# Reading a minibinder interface on a ribonuclease P protein

The surface we are looking at belongs to the protein component of ribonuclease P from Chitinophagaceae. The binder covered a patch of sheet rich in aromatic and aliphatic side chains, bordered by a helix bearing arginines and by loops bearing lysines.

Here is the target: MKRFGLPATEKLKSRKAIDALFRGGQRFSVFPVLVWHRWTAGAAEPGLQAGFTCSKKHFKRAHDRNRVKRLLREAYRLQKPELLEAVHGRELHGELFFVFVDKTLPTFAVIHAAVGKSLRHLQKKSHEVAH

And here is the starting binder, a helical chain of 68 residues: EEEGEESEEEREEEELLEELRRALREDYEELLRQAREMGPEAAERLKENPEDIFEDIIEEIRELLEEE

Predicted structure:
């Protein structure tokens, strides 16, 4: 698996998975990002699936919304390798959903820092699974 | 038509979305605390119409659930 790639298999798209994430998952925040996550232990296919979104009311132009989503995705893609290695080593599958909650376009530095801190928190949470 | 009749699937979805709306309101206080740590401008933006942010997130989640 390429270390920084984001293949289709890592995209959260299944309605069943999305429903399970929001009904049974956990959440935390690192402003300006809100994160949902759900862990499955003993997974046949260890790994991560992630989704990304932002507000339509505060970003009425599609290009602004797409920019925010791209910034989130890039920040995740560049920083996910450590978490991904940890979940493979523990035979976990994780569903993640990142939501941008601020009202102005962020810099990449802000998004990168928030996503990075989120991923470190997620790694701690992953170690609580199946102990 | 939809307003007068509701399928079981639509009712279950609305129950989930209402639960998520409640959860987002709970998340708001921690988000505000964190925004204040970043600076007063971030906190002021978050305090401006906080329900709009939650309703937008709910609508995005609704769209994701209905794409299948």
């Amino acid at each position: 698996m390429k270390r920084f790639g984001l293949p289709a298999t890592e995209k959260l798209k299944s309605r069943k998975a999305i429903d399970a994430l929001f009904r049974g998952g956990q959440r935390f925040s690192v402003f300006p990002v809100l994160v949902w996550h759900r862990w499955t232990a003993g997974a046949a296919e260890p790994g991560l699936q992630a989704g990304f979104t932002c507000s339509k009311k505060h970003f009425k132009r599609a290009h602004d919304r797409n920019r925010v989503k791209r910034l989130l995705r890039e920040a995740y893609r560049l920083q996910k390798p450590e978490l991904l290695e940890a979940v493979h080593g523990r035979e976990l599958h994780g569903e993640l959903f990142f939501v941008f909650v601020d009202k102005t376009l962020p810099t990449f530095a802000v998004i990168h820092a928030a996503v990075g801190k989120s991923l470190r928190h997620l790694q701690k949470k992953s170690h609580e699974v199946a102990h | 038509e939809e307003e007068g009749e509701e399928s079981e699937e639509e009712r279950e979805e609305e129950e989930l979305l209402e639960e998520l709306r409640r959860a987002l309101r709970e998340d708001y206080e921690e988000l505000l605390r964190q925004a204040r740590e970043m600076g007063p401008e971030a906190a002021e933006r978050l305090k401006e119409n906080p329900e709009d942010i939650f309703e937008d997130i709910i609508e995005e989640i609704r769209e994701l659930l209905e794409e299948e």

The structures were all modelled, and every effect on binding you will hear about came from a calculation on the interface, with no experiment behind it. Each mutant was compared with its parent, the best design up to that point.

## D27N/A35L

We began in the binder's first helix with D27N/A35L, which was predicted to impair binding severely. The binder's D27 had formed a salt bridge with target R27 and lain against target L34; the neutral asparagine only grazed the arginine. Leucine at 35 touched target F31, as alanine had, but the binder's L31 and A42 lost that ring. The larger side chain may have crowded its neighbours, though the two edits could not be judged separately. The starting design remained the parent.

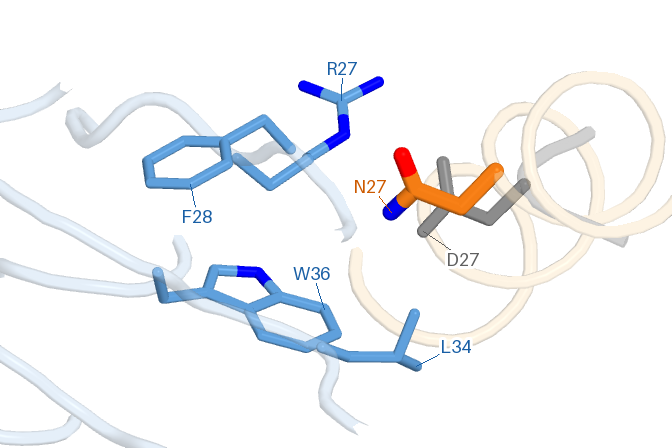
D27N beside target R27, L34 and W36, with the old side chain in gray, the new one in orange and target residues in blue. Each close-up shows one of several predicted models, with close polar atoms joined by dashes; the text counts only contacts that most of the models share.

## I53V/D56E

In the third helix, I53V/D56E was also predicted to impair binding by a wide margin. The binder's I53 had rested on target H58, V101 and K103, while the shorter valine reached only H58. The binder's D56 had hydrogen-bonded to target S55 and the backbone of K56 and K57. Glutamate kept the charge but lost those bonds, plausibly because one extra carbon put the carboxylate out of place. Either edit could have contributed, and neither was kept.

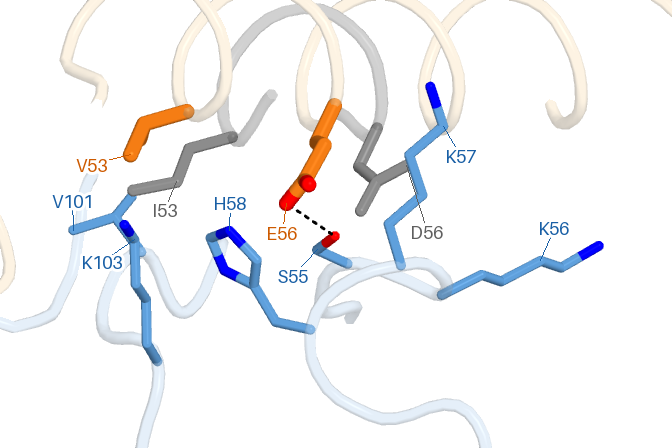
I53V and D56E with target S55, K56, K57, H58, V101 and K103.

## A23Q/E68Q

A23Q/E68Q was predicted to improve binding. In the first helix, alanine had simply leaned on target R27, and glutamine added a hydrogen bond to it. At the binder's tail, E68 had just brushed target K13, whereas Q68 lay against both K13 and R15. Glutamine offers a long stem for packing and an amide for hydrogen bonding, which may have suited these long basic side chains. The credit belonged to the pair, and this mutant became the parent.

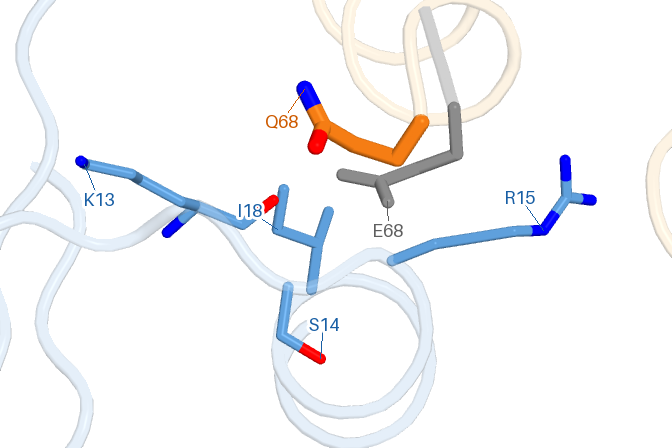
E68Q near target K13, S14, R15 and I18.

## L31F/L65F

Next came L31F/L65F, predicted to impair binding heavily. In the first helix, the binder's L31 had touched target S29, and the new ring extended to target F31, P32, L34 and V101. Meanwhile the binder's L46 lost its hold on target F31. In the third helix, F65 met the same target residues as leucine: R15, I18 and D19. So a wider footprint did not help, perhaps because one or both rings fitted poorly. The leucines stayed.

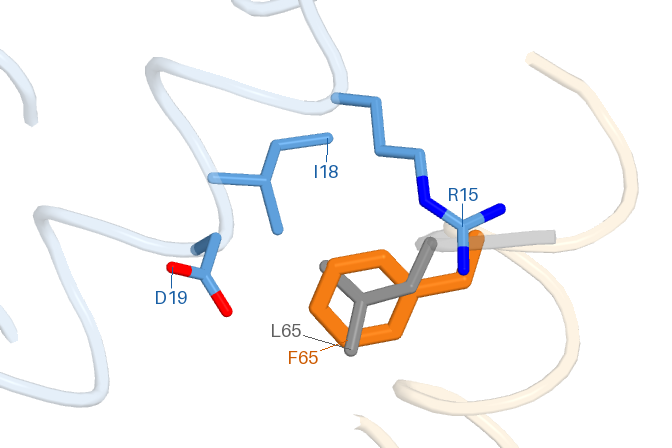
L65F with target R15, I18 and D19.

## E13G/I57Y

For E13G/I57Y, the prediction was again that binding would be badly impaired. Glycine removed the salt bridge between the binder's E13 and target R15, and it also tends to loosen a helix. In the third helix, I57 had sat on target V99; tyrosine spread to L34 and V101 as well, bringing a bulky ring and a hydroxyl onto a greasy patch. Both were plausible costs, and the parent was unchanged.

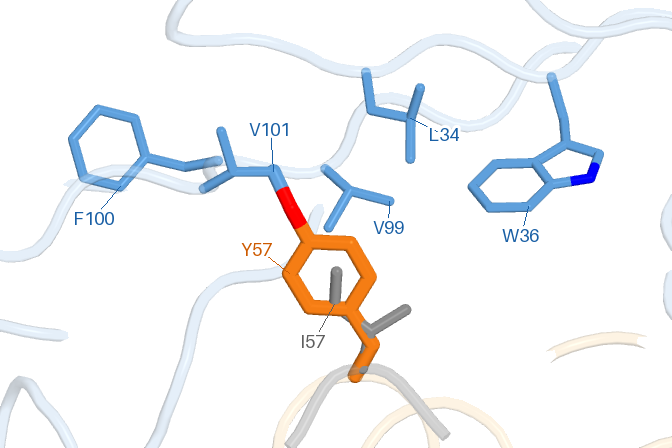
I57Y over target L34, W36, V99 and V101.

## I57F

On its own, I57F was predicted to impair binding. Phenylalanine kept the contact with target V99 and added F22, W36 and T53, but the binder's E60 lost its hydrogen bond to T53. With no hydroxyl to blame, the likelier explanation was shape: this spot seemed to suit a compact, branched side chain. Isoleucine was retained.

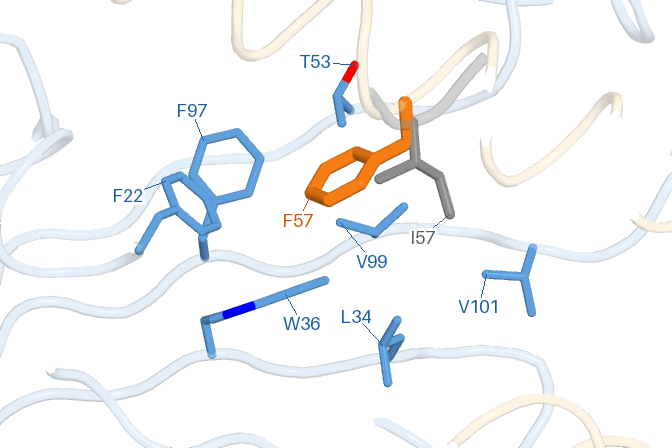
I57F among target F22, W36, T53 and V99.

## L46N

Moving to the second helix, L46N was predicted to impair binding sharply. Leucine had lain against target F31. Asparagine still touched the ring and even hydrogen-bonded to target D102, while the backbone of the binder's E48 lost its bond to target K103. I would infer that the new bond was poor compensation for putting an amide where a hydrophobic side chain had covered an aromatic ring. The edit was dropped.

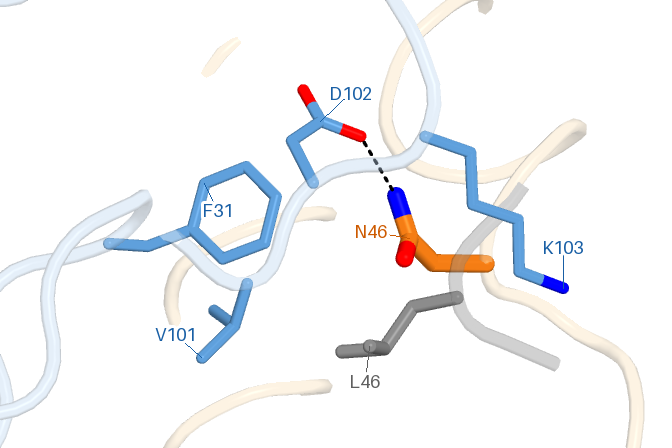
L46N beside target F31, D102 and K103.

## I53M/E66T

I53M/E66T was predicted to leave binding about the same. In this parent, the binder's I53 touched target V101 and K103; methionine kept V101 and exchanged K103 for H58. Near the end of the third helix, position 66 only skimmed target R15 as either glutamate or threonine. Preserving hydrophobic contact with V101 may have been enough, but with no gain the parent stood.

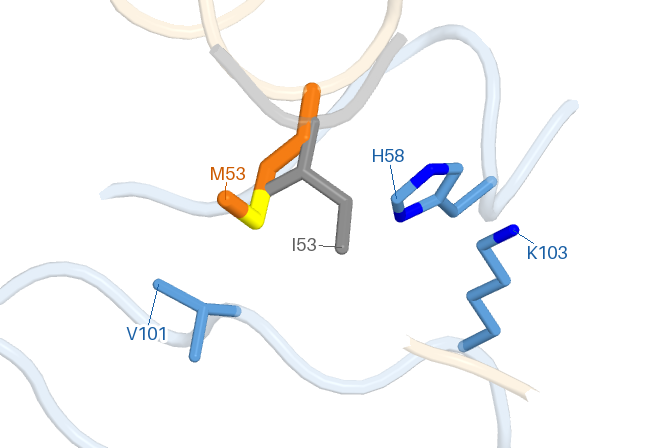
I53M with target H58, V101 and K103.

## L64E

Binding was predicted to be impaired by L64E. Late in the third helix, leucine had spanned target I18 and F97, and glutamate held on to F97 alone. Although the target had many basic residues, this particular spot was nonpolar, and the carboxylate found no salt bridge there. That mismatch probably explained the loss, and L64 stayed.

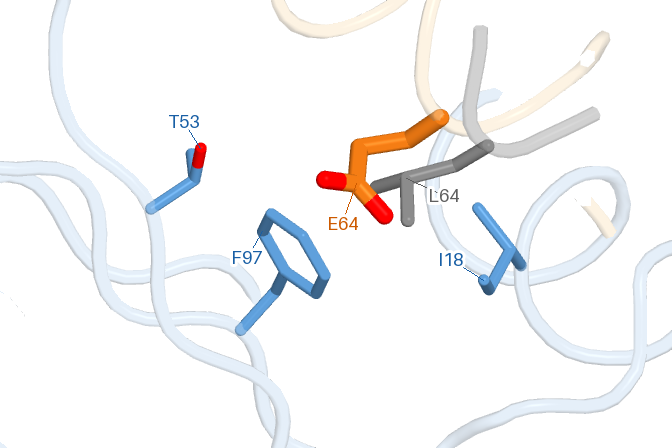
L64E near target I18, T53 and F97.

## D27S

Back in the first helix, D27S was predicted to improve binding. Serine replaced the salt bridge to target R27 with a hydrogen bond and settled against target L34. The binder's Q23 also gained hydrogen bonds to target W36 and the backbone of F22. A small side chain may have let the helix sit more snugly. Notice that the salt bridge was dispensable, so its loss alone seems an unlikely explanation for D27N/A35L. The serine mutant became the parent.

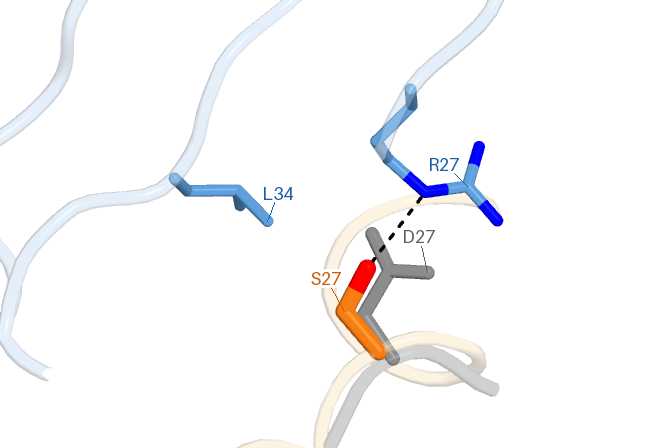
D27S with target R27 and L34.

## L24M

With L24M, no real change in binding was predicted. The binder's L24, in the first helix, had been at the edge of contact with target L34 and W36, and methionine lay more definitely on W36. Apparently either hydrophobic side chain served, and the parent kept leucine.

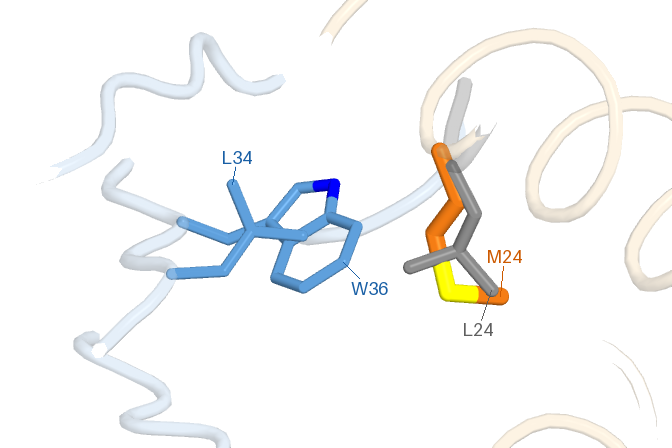
L24M beside target L34 and W36.

## L65W

L65W was predicted to impair binding. Leucine had rested on target R15 and I18, with its backbone hydrogen-bonded to R15. Tryptophan kept the packing but lost the bond, although the binder's Q68 gained one to the backbone of target K13. The large ring may have shifted the end of the helix, and it was not carried forward.

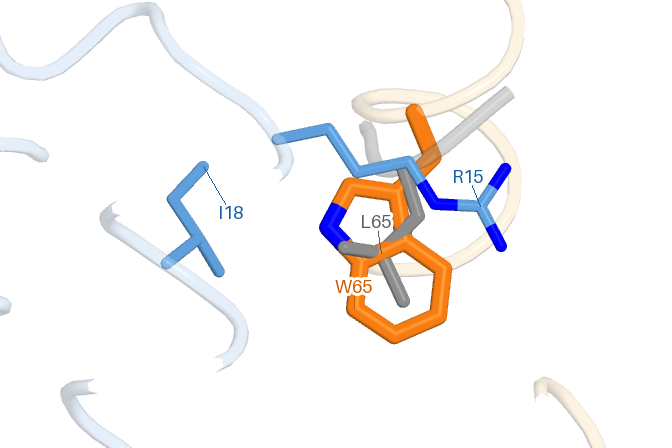
L65W against target R15 and I18.

## E19I/L20V

The neighbouring edits E19I/L20V were predicted to improve binding. In the first helix, E19 had made no lasting contact with the target, whereas isoleucine lay against target R23. Remember that an arginine has a hydrocarbon stem that a nonpolar side chain can cover. Valine at 20 kept target F22 but gave up W36, and the binder's Q68 bonded to the backbone of target K13. The new packing was a plausible source of the gain, but neither edit was tested alone. Both went into the new parent.

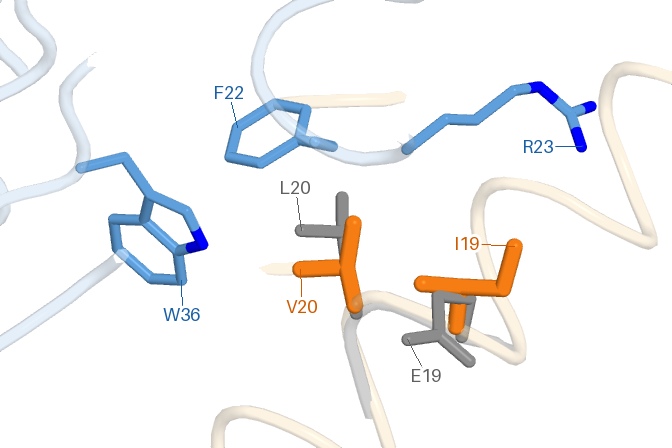
E19I and L20V with target F22, R23 and W36.

## E9L/E12R

E9L/E12R made little difference to predicted binding. Early in the first helix, E9 had scarcely reached target R15, and leucine made no stable contact. Arginine at 12 preserved the backbone hydrogen bond to target R23 and gained a salt bridge with target D19, but it also put a positive charge close to R23. Attraction and repulsion may have cancelled. The parent stayed as it was.

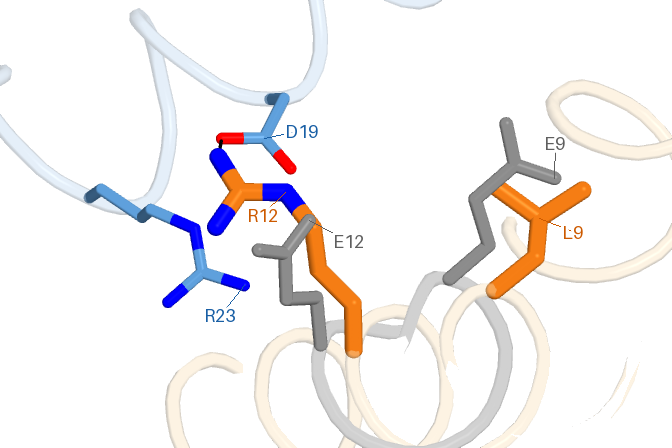
E9L and E12R, with target D19 and R23.

## L24M/M38V

Predicted binding was essentially unchanged for L24M/M38V too. Both leucine and methionine at 24 touched target W36. At the end of the first helix, M38 had lain on target F31, which the shorter valine hardly reached. Other contacts came and went, including a new salt bridge from the binder's E60 to target K69, with no net benefit. Neither edit was adopted.

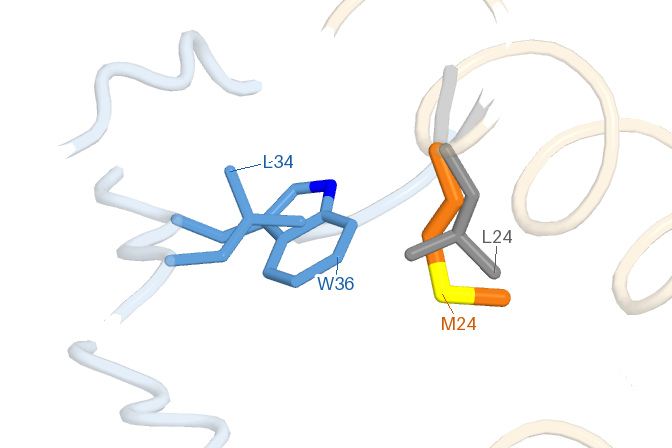
L24M with target L34 and W36.

## I57M

The prediction for I57M was impaired binding. Methionine kept target V99 and extended to C54 and S55, while the binder's I61 lost target F97 and its E48 traded a salt bridge with target K103 for a backbone hydrogen bond. As with the aromatic replacements, reaching farther did not pay, which again suggested that isoleucine's shape mattered. The parent kept I57.

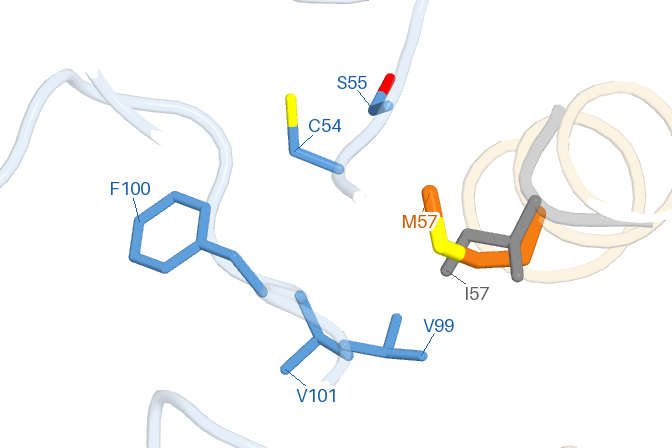
I57M near target C54, S55 and V99.

## E12R/M38V

E12R/M38V was predicted to neither improve nor impair binding appreciably. Arginine at 12 retained the backbone bond to target R23 and also lay against that residue, while valine at 38 again drew back from target F31. A bond made by the backbone can survive a change of side chain, which may explain the tolerance at 12. These edits were left out.

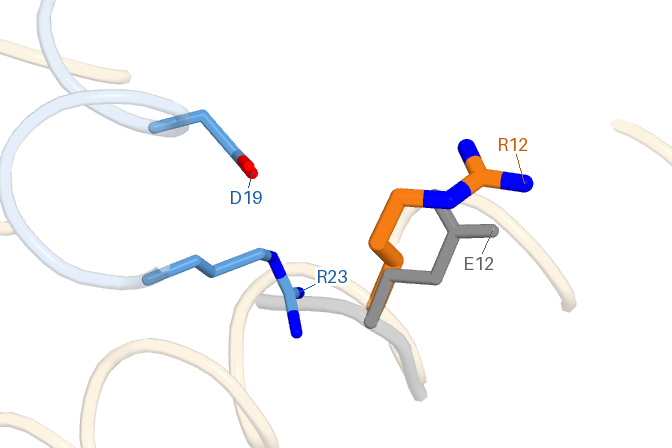
E12R with target D19 and R23.

## What this target wanted

The best design carried E19I, L20V, A23Q, D27S and E68Q, and was predicted to bind far better than the starting design, with a confidently modelled interface.

Here is its sequence: EEEGEESEEEREEEELLEIVRRQLRESYEELLRQAREMGPEAAERLKENPEDIFEDIIEEIRELLEEQ

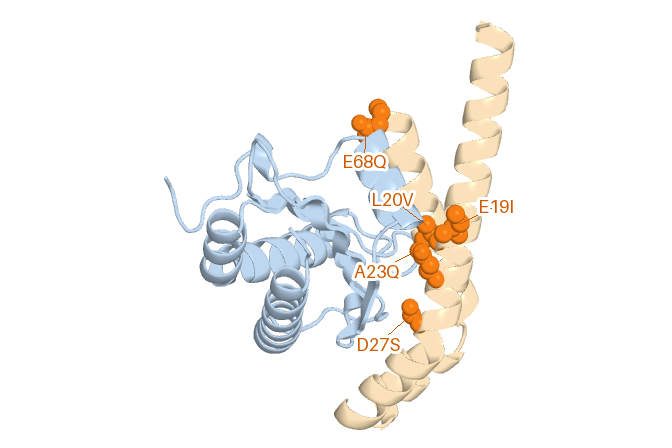
The whole final complex, with the target in pale blue, the binder in pale orange and side chains that differ from the start as orange spheres.

So what should you take away? The predictions favored aliphatic side chains of modest size on the target's nonpolar surface: binder I57 on target V99, L46 near F31, L64 across I18 and F97, and L65 against R15 and I18. Evidence from paired edits also supported binder I19 on target R23, V20 on F22, and a side chain at 53 long enough to reach V101.

Around that core, they favored well-placed polar groups. Binder Q23 and the small S27 engaged target R27, Q68 met K13 and R15, and D56 bonded to the target loop from S55 to K57. Binder positions 9, 12, 24, 38 and 66 seemed tolerant of the replacements tried.

The things to avoid, by these predictions, were rings at binder positions 57 and 65, methionine at 57, and the polar replacements at 46 and 64. Several mutants touched more of the target and still fared worse, so choose each side chain for how its shape and chemistry fit the spot.